User: The target is Mycoplasmatota small ribosomal subunit protein uS17. The site mixes charged side chains, which are costly to take out of water, with hydrophobic ones that benefit from being covered. How does an antibody Fv accommodate both?

Target sequence: MKRNQRKQLIGTVVSTKNAKTATVKVTSRFKHPLYHKSVIRHKKYHVHNFGELVANDGDRVQIIETRPLSALKRWRIVKIIERAK

Starting Fv: VH: QVQLVQSGAEVKKPGASVKVSCKASGYTFTNLAMHWVRQAPGQGLEWMGRINPSKGETKYAPRLQDRVTMTRDTSTSTVYMELSSLRSEDTAVYYCARLSGYLEPTSYWGQGTTVTVSS VL: DVVMTQSPLSLPVTLGQPASISCKSSQSLVNELGINSLNWFQQRPGQSPRRLIYEASNRVSGVPDRFSGSGSGTDFTLKISRVEAEDVGVYYCMQSDDLPYTFGQGTRLEIK

Modelled complex:
């Protein structure tokens, strides 16, 4: 039985105030089931941001879900897609 | 293929400074930290510090922070390590190293630069 | 600073026999993701170091499967199931959980 697929998302770093954590905003678009129009949703993720691949505010990043060891899901940065500015 | 090429060996007198370069290729230079690690003759490895090349942010080992400065030139993909007020115990091989990111576990090291401090 | 203590510091081994190296940290190396930030490096004579093991137990691509890492928290072990001549060198553990990164003293492996 294979359950090792890890979700990957793309978002923008909106905060790096904490020493080892970034907040990443992921924007999604879906069609409203009743109105048949696009709805934009933003979700913020707490992402590990320590070591070799360190993101800065405004960077566009790809994040991957790790296996959770606590009630909070854990995410880490896979790639910096685009640096801010 | 990732490659780190360091500047050549140096001989210095006590009290002088040395600046070692490390030119990186084969990856996006600004995305990953560059570390400096030294090794005195017959001794183990000592982490000296790291630089994040995107904004030049540095962290240094507390034992060395008074004397070490790390800089980079993004136009040439080169990091520099300068150690001042040299002492005989600073005689060592100095390595630059990319120690990996989250999903890239392979480490890449320069060839090493021998710095000899003698009177 | 996190102190990393290796034993033994000198490890003579007969070809084809197993080898085991211990590394202990002065504090837990489990990071906020629940991952042990413990690495094993090999330095062959006259060469730059190379990483063998990351996250305590994962082999880097291209590292022979006779190398294995184990342990958690503060106690870690590197094992070589059958030592070969090319394994001669110095082995270092390194913690990457917090700055400054710190190495163990090294274990010199040699063929007797």
């Amino acid at each position: 039985m294979k359950r090792n697929q890890r979700k990957q998302l793309i978002g923008t770093v909106v905060s790096t105030k904490n020493a080892k954590t970034a907040t990443v905003k992921v924007t999604s678009r879906f069609k409203h089931p009743l109105y048949h129009k696009s709805v934009i949703r933003h979700k913020k993720y707490h992402v590990h941001n320590f070591g070799e691949l360190v993101a800065n505010d405004g960077d566009r990043v790809q994040i991957i879900e790790t296996r959770p060891l606590s009630a909070l899901k854990r995410w880490r940065i896979v790639k910096i897609i685009e640096r801010a500015k | 293929q990732v490659q780190l090429v360091q500047s050549g060996a140096e001989v210095k007198k006590p009290g002088a400074s040395v600046k070692v370069s490390c030119k990186a290729s084969g990856y996006t230079f600004t995305n990953l930290a560059m570390h400096w690690v030294r090794q005195a003759p017959g001794q183990g490895l000592e982490w000296m510090g790291r630089i994040n090349p995107s904004k030049g942010e540095t962290k240094y080992a507390p034992r060395l922070q008074d004397r070490v400065t790390m800089t980079r030139d993004t136009s040439t993909s080169t990091v520099y390590m300068e150690l001042s007020s040299l002492r005989s115990e600073d005689t060592a091989v100095y390595y630059c190293a990319r120690l990996s990111g989250y999903l890239e576990p392979t480490s890449y090291w320069g060839q090493g630069t021998t710095v000899t401090v003698s009177s | 600073d996190v102190v990393m203590t290796q034993s033994p510091l000198s490890l003579p081994v007969t070809l084809g026999q197993p080898a085991s190296i211990s590394c202990k940290s002065s504090q837990s190396l489990v990071n906020e993701l629940g991952i042990n930030s413990l690495n094993w490096f090999q330095q062959r004579p006259g060469q730059s170091p190379r990483r063998l093991i990351y996250e305590a137990s994962n082999r880097v691509s291209g590292v022979p499967d006779r190398f294995s890492g184990s342990g958690s928290g503060t106690d870690f072990t590197l094992k070589i199931s059958r030592v070969e001549a090319e394994d001669v060198g110095v082995y270092y553990c390194m913690q990457s959980d917090d700055l400054p990164y710190t190495f163990g003293q090294g274990t010199r492996l040699e063929i007797k």

Model: In general, it has to cover the nonpolar surface while supplying partners for any polar groups it buries. All structures here, and all verdicts on binding, come from computation rather than measurement. Binder residues carry H: or L: for the heavy or light chain, target residues have no prefix, and numbering runs sequentially along each chain. Each mutant is built on and compared with the reference, the best design so far.

User: What does H:S54W in CDR-H2 do?

Model: Computed binding stays about the same, so the starting design remains the reference. Serine hydrogen-bonds to N56 and rests against R83. Tryptophan keeps the R83 contact but gives up the bond, and neighboring H:K55 leaves N56, while H:Y102 gains contact with V78. Added nonpolar contact may offset the polar loss.

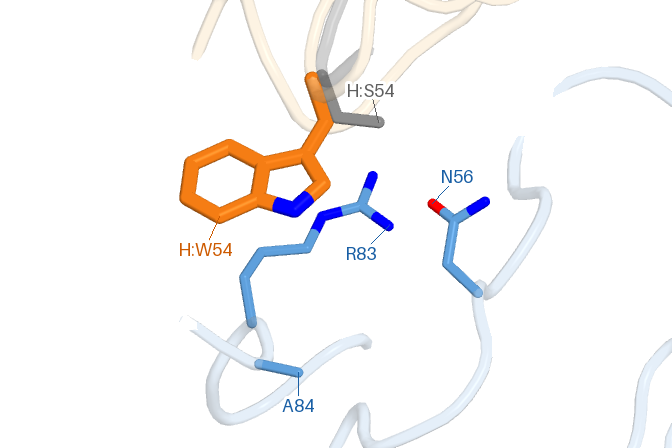
H:S54W near N56, R83 and A84, with the old side chain gray, the new one orange and target residues blue. Here and below, any dashes link polar atoms that lie close in one sampled model; the discussion ignores those that don't recur across predictions.

User: And H:A33I in CDR-H1?

Model: It is predicted to stabilize the complex and becomes the reference. Alanine holds E52 only through a hydrogen bond between their backbones. Isoleucine preserves that bond and lays its branched side chain against E52 and V54, probably covering surface that a methyl group cannot reach. Among other shifts, the H:N31 backbone bonds to R83 and H:S100 meets E52, while H:L32 leaves E52 and H:K55 leaves N56.

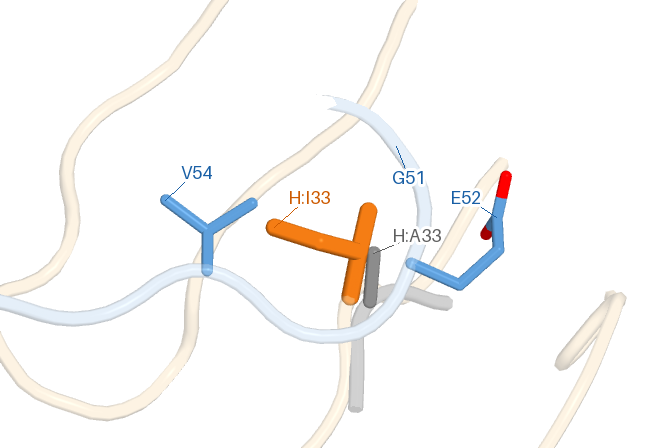
H:A33I beside target residues G51, E52 and V54.

User: How does L:Y101T in CDR-L3 fare?

Model: Computed binding goes down, and tyrosine stays. Its ring lies against F50 while it hydrogen-bonds to E52, serving both kinds of chemistry at this site. Threonine also has a hydroxyl, but it is apparently too short to reach either partner and makes no lasting target contact.

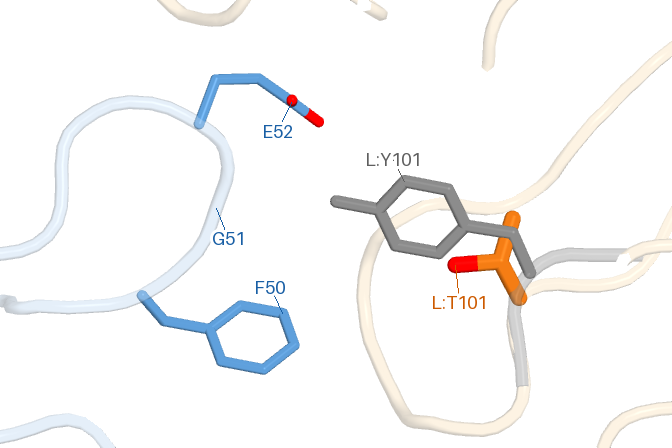
L:Y101T with target residues F50, G51 and E52.

User: What about H:S54E together with H:S100N in CDR-H3?

Model: The pair is predicted to destabilize the complex, so neither is kept. Glutamate retains serine's bond to N56 and its contact with R83. Asparagine at H:100 only grazes E52, where serine sits snugly, and H:Y102 moves from L53 and K79 to R76. A disturbed CDR-H3 could be responsible, but the two effects cannot be separated.

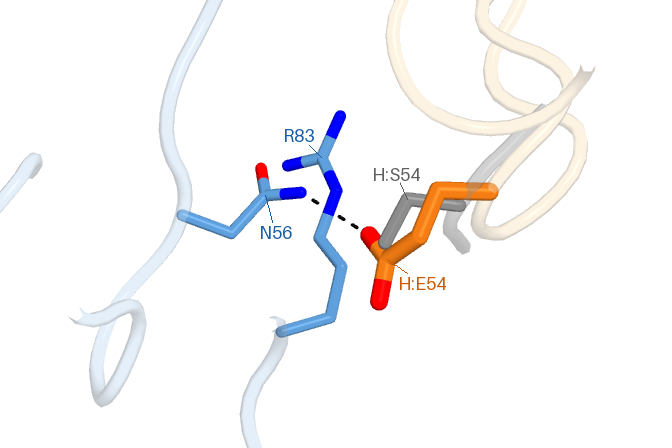
H:S54E next to target residues N56 and R83.

User: What happens with a polar side chain in CDR-H1, H:I33N?

Model: Computed binding falls, and the reference keeps isoleucine. Asparagine maintains the backbone bond with E52 and adds a hydrogen bond to the G51 backbone, but H:R50 loses its own bond to that backbone. Isoleucine's close fit against E52 and V54 disappears too. The mutant seems to swap one polar bond for another while surrendering nonpolar contact.

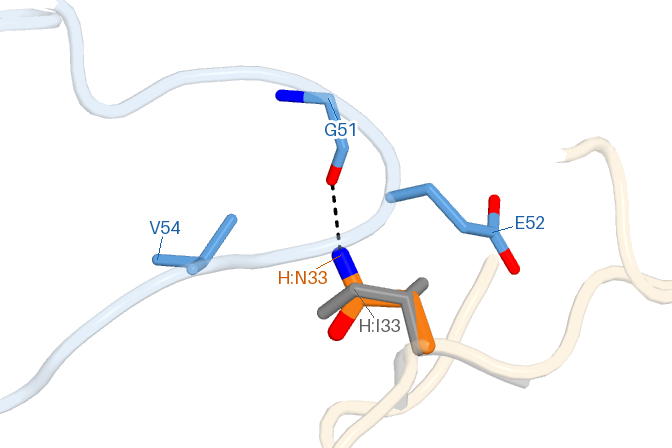
H:I33N alongside G51, E52 and V54 of the target.

User: And H:N52A in CDR-H2 with L:L99M in CDR-L3?

Model: This mutant lowers computed binding and is set aside. H:N52 lightly brushes V54, N56 and R83, whereas alanine has no persistent contact. Methionine at L:99 leans on F50 just as leucine does. These small differences do not clearly explain the loss or show which mutation causes it.

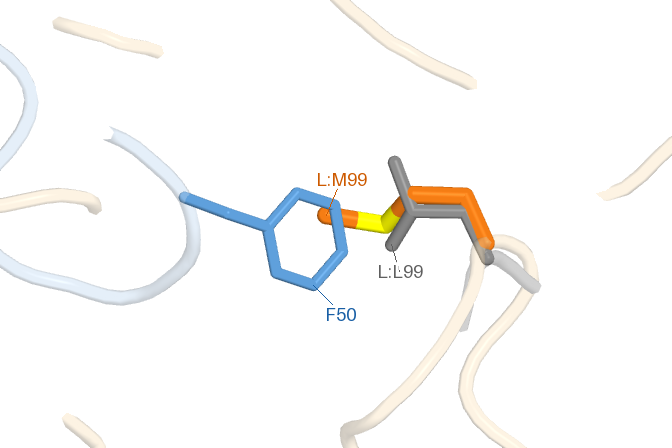
L:L99M beside the target's F50.

User: Does L:E32Y in CDR-L1 change anything?

Model: Predicted binding is essentially unchanged, so the reference keeps glutamate. That residue lies against H48 and hydrogen-bonds to it, while its backbone bonds to R74. Tyrosine instead spreads across T21, H48 and R74 and bonds to the H46 backbone. The two arrangements appear to be worth about the same.

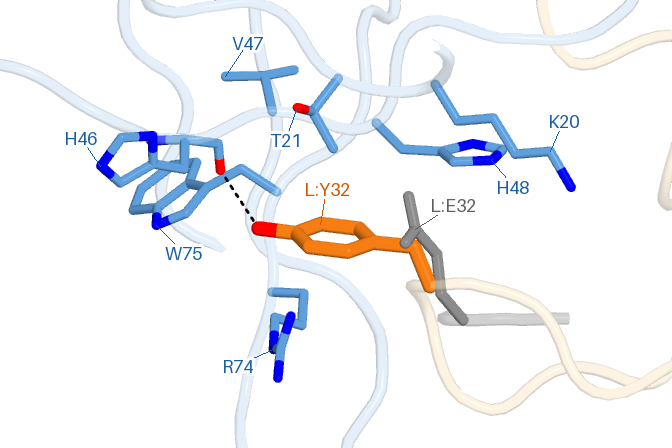
L:E32Y among target residues including T21, H46, H48 and R74.

User: What about two CDR-H1 mutations, H:T30Y and H:I33H?

Model: Together they are predicted to destabilize the complex, and both are dropped. Tyrosine keeps threonine's backbone bond to R83 and also settles against that residue. Histidine retains the V54 contact and bonds to the backbones of G51 and E52, but neither it nor H:S100 now fits closely against E52. A cost for polarity at H:33 would agree with the asparagine result, although tyrosine may contribute.

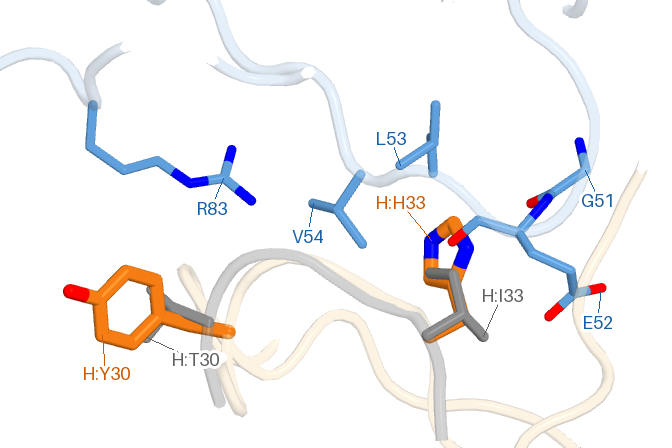
H:I33H and H:T30Y with target residues G51, E52, L53, V54 and R83.

User: How does H:S54N compare?

Model: Computed binding goes up, making this mutant the reference. Like serine, asparagine hydrogen-bonds to N56 and touches R83. The difference lies in its neighbors: H:K55 now rests against N56, and H:E57 hydrogen-bonds to it. The small neutral amide may position CDR-H2 so that more of the loop engages N56.

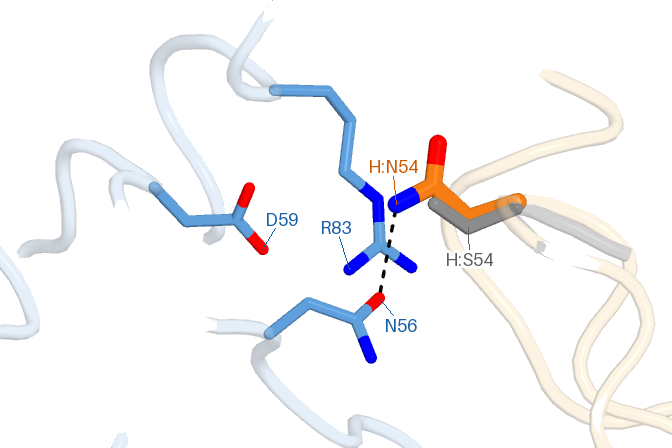
H:S54N near target residues N56, D59 and R83.

User: And H:S100G with L:D97I, one in each CDR3?

Model: The combination is predicted to stabilize the complex, and both mutations join the reference. The contacts do not explain why. Glycine only skims E52, which serine contacts more fully, and H:R50 loses its bond to the G51 backbone. Isoleucine at L:97 keeps aspartate's hydrogen bond to K20, which uses the binder's backbone. Altered loop shape or the removal of a charge might help, but neither mutation can be credited alone.

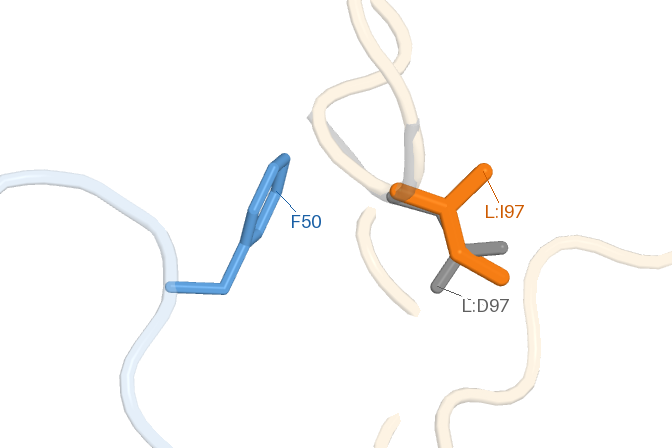
L:D97I shown with the target's F50.

User: What does an aromatic ring do, as in H:I33F?

Model: It sends computed binding down, so isoleucine stays. Phenylalanine makes the same backbone bond with E52 and also covers E52 and V54. Neighboring H:N31 and H:L32 gain contacts, but H:E57 loses its bond to N56. The larger ring may shift the loops at the expense of CDR-H2, suggesting that shape matters here as well as hydrophobicity.

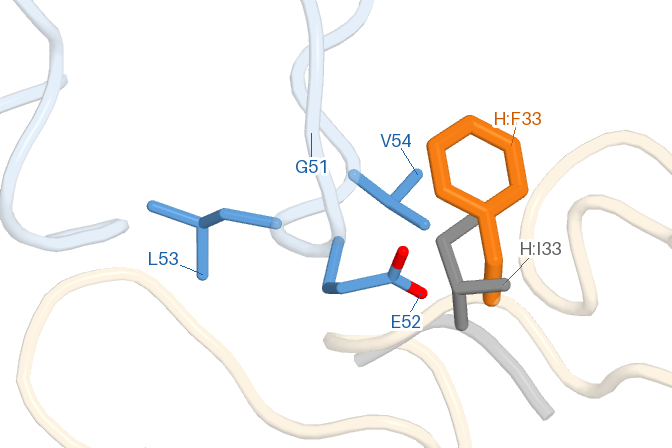
H:I33F beside G51, E52, L53 and V54 of the target.

User: And H:N54R?

Model: Computed binding drops sharply, and asparagine is retained. Arginine still touches R83 and reaches the A84 backbone with a hydrogen bond, but it places a positive charge beside that of R83. N56 also loses its contacts with H:54, H:K55 and H:E57. Tryptophan is tolerated in the starting design without bonding to N56, so charge repulsion is a likelier cause than bulk alone.

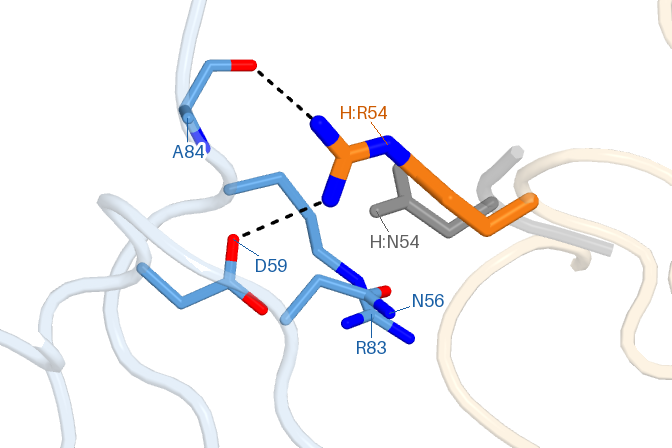
H:N54R with target residues N56, D59, R83 and A84.

User: What about H:N54T combined with L:D98W in CDR-L3?

Model: This pair is predicted to destabilize the complex severely, and the reference stands. In the reference, H:N54 bonds to N56 and touches R83, while L:D98 forms a salt bridge with K20. The mutant cannot be placed reliably on the target, so its contacts are unknown. Tryptophan cannot form that salt bridge, which is a plausible cost, but threonine's share is unresolved.

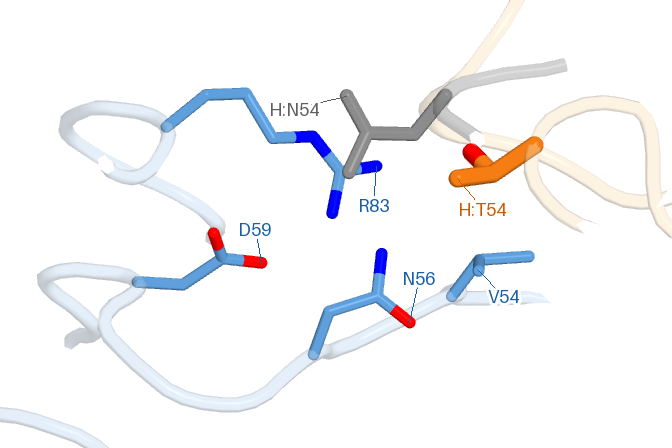
H:N54T with V54, N56, D59 and R83 of the target.

User: How do H:I33L and H:E57D, in CDR-H1 and CDR-H2, do together?

Model: Computed binding goes down steeply, so neither is carried forward. Leucine keeps isoleucine's backbone bond and its contacts with E52 and V54. Aspartate, one methylene shorter than glutamate, loses the hydrogen bond to N56 and hardly reaches it, although H:N52 picks up a bond there. Shorter reach or different branching could matter, but the contacts do not account for so large a loss.

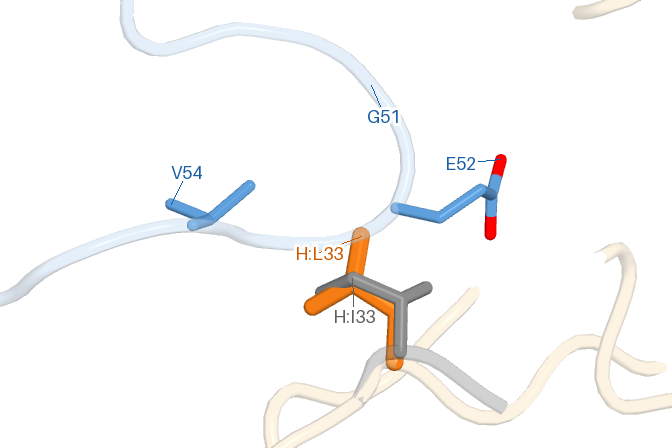
H:I33L next to target residues G51, E52 and V54.

User: And H:L32E in CDR-H1?

Model: Computed binding holds roughly level, leaving the reference as it is. Glutamate lies against L53 as leucine does, presumably using its methylene groups while its charge stays in water. H:Y102 also gains contact with V78, with no evident net benefit.

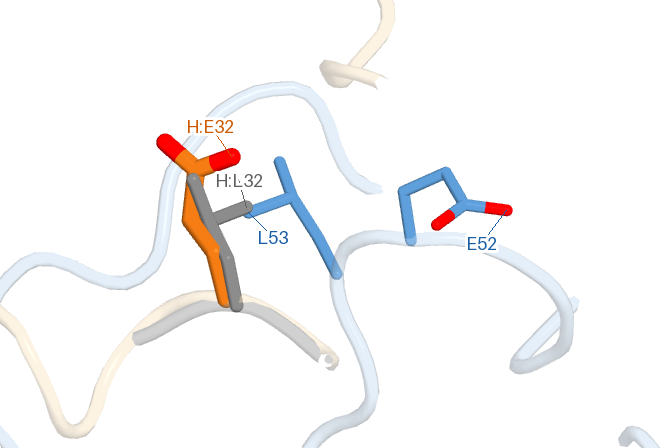
H:L32E near the target's E52 and L53.

User: Which design comes out best overall?

Model: The one carrying H:A33I, H:S54N, H:S100G and L:D97I. Its computed binding is far above that of the start, and its interface is predicted with moderate confidence.

Its sequence: VH: QVQLVQSGAEVKKPGASVKVSCKASGYTFTNLIMHWVRQAPGQGLEWMGRINPNKGETKYAPRLQDRVTMTRDTSTSTVYMELSSLRSEDTAVYYCARLGGYLEPTSYWGQGTTVTVSS VL: DVVMTQSPLSLPVTLGQPASISCKSSQSLVNELGINSLNWFQQRPGQSPRRLIYEASNRVSGVPDRFSGSGSGTDFTLKISRVEAEDVGVYYCMQSIDLPYTFGQGTRLEIK

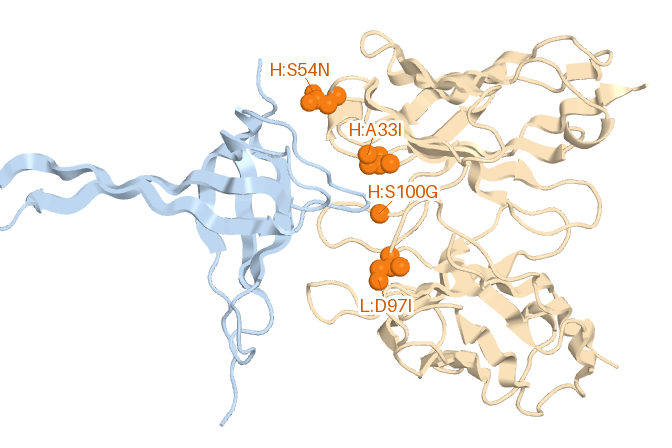
The whole final complex, with the target pale blue, the binder pale orange and side chains that differ from the start as orange spheres.

User: So what does this target want from a binder?

Model: The predictions favor a close fit around the loop from F50 to N56. Isoleucine is preferred at H:33, covering E52 and V54, while H:H35 and the tyrosine at L:101 give E52 hydrogen bonds. That tyrosine and L:L99 cover F50. N56 suits a small neutral amide at H:54, supported by H:K55 and glutamate at H:57.

Beyond that loop, acidic L:D98 and L:E55 pair with K20 and R76, L:L33 lies across H48, R74 and R76, and H:L103 covers V78. Glycine at H:100 and isoleucine at L:97 are favored as a pair. There is some latitude at H:32, which accepts glutamate, and at L:32, which accepts tyrosine.

The predictions argue against a positive charge at H:54 beside R83, polar or aromatic side chains at H:33, and a short side chain at L:101. Shortening H:E57 or removing the charge of L:D98 also looks risky, though that evidence comes only from paired mutations.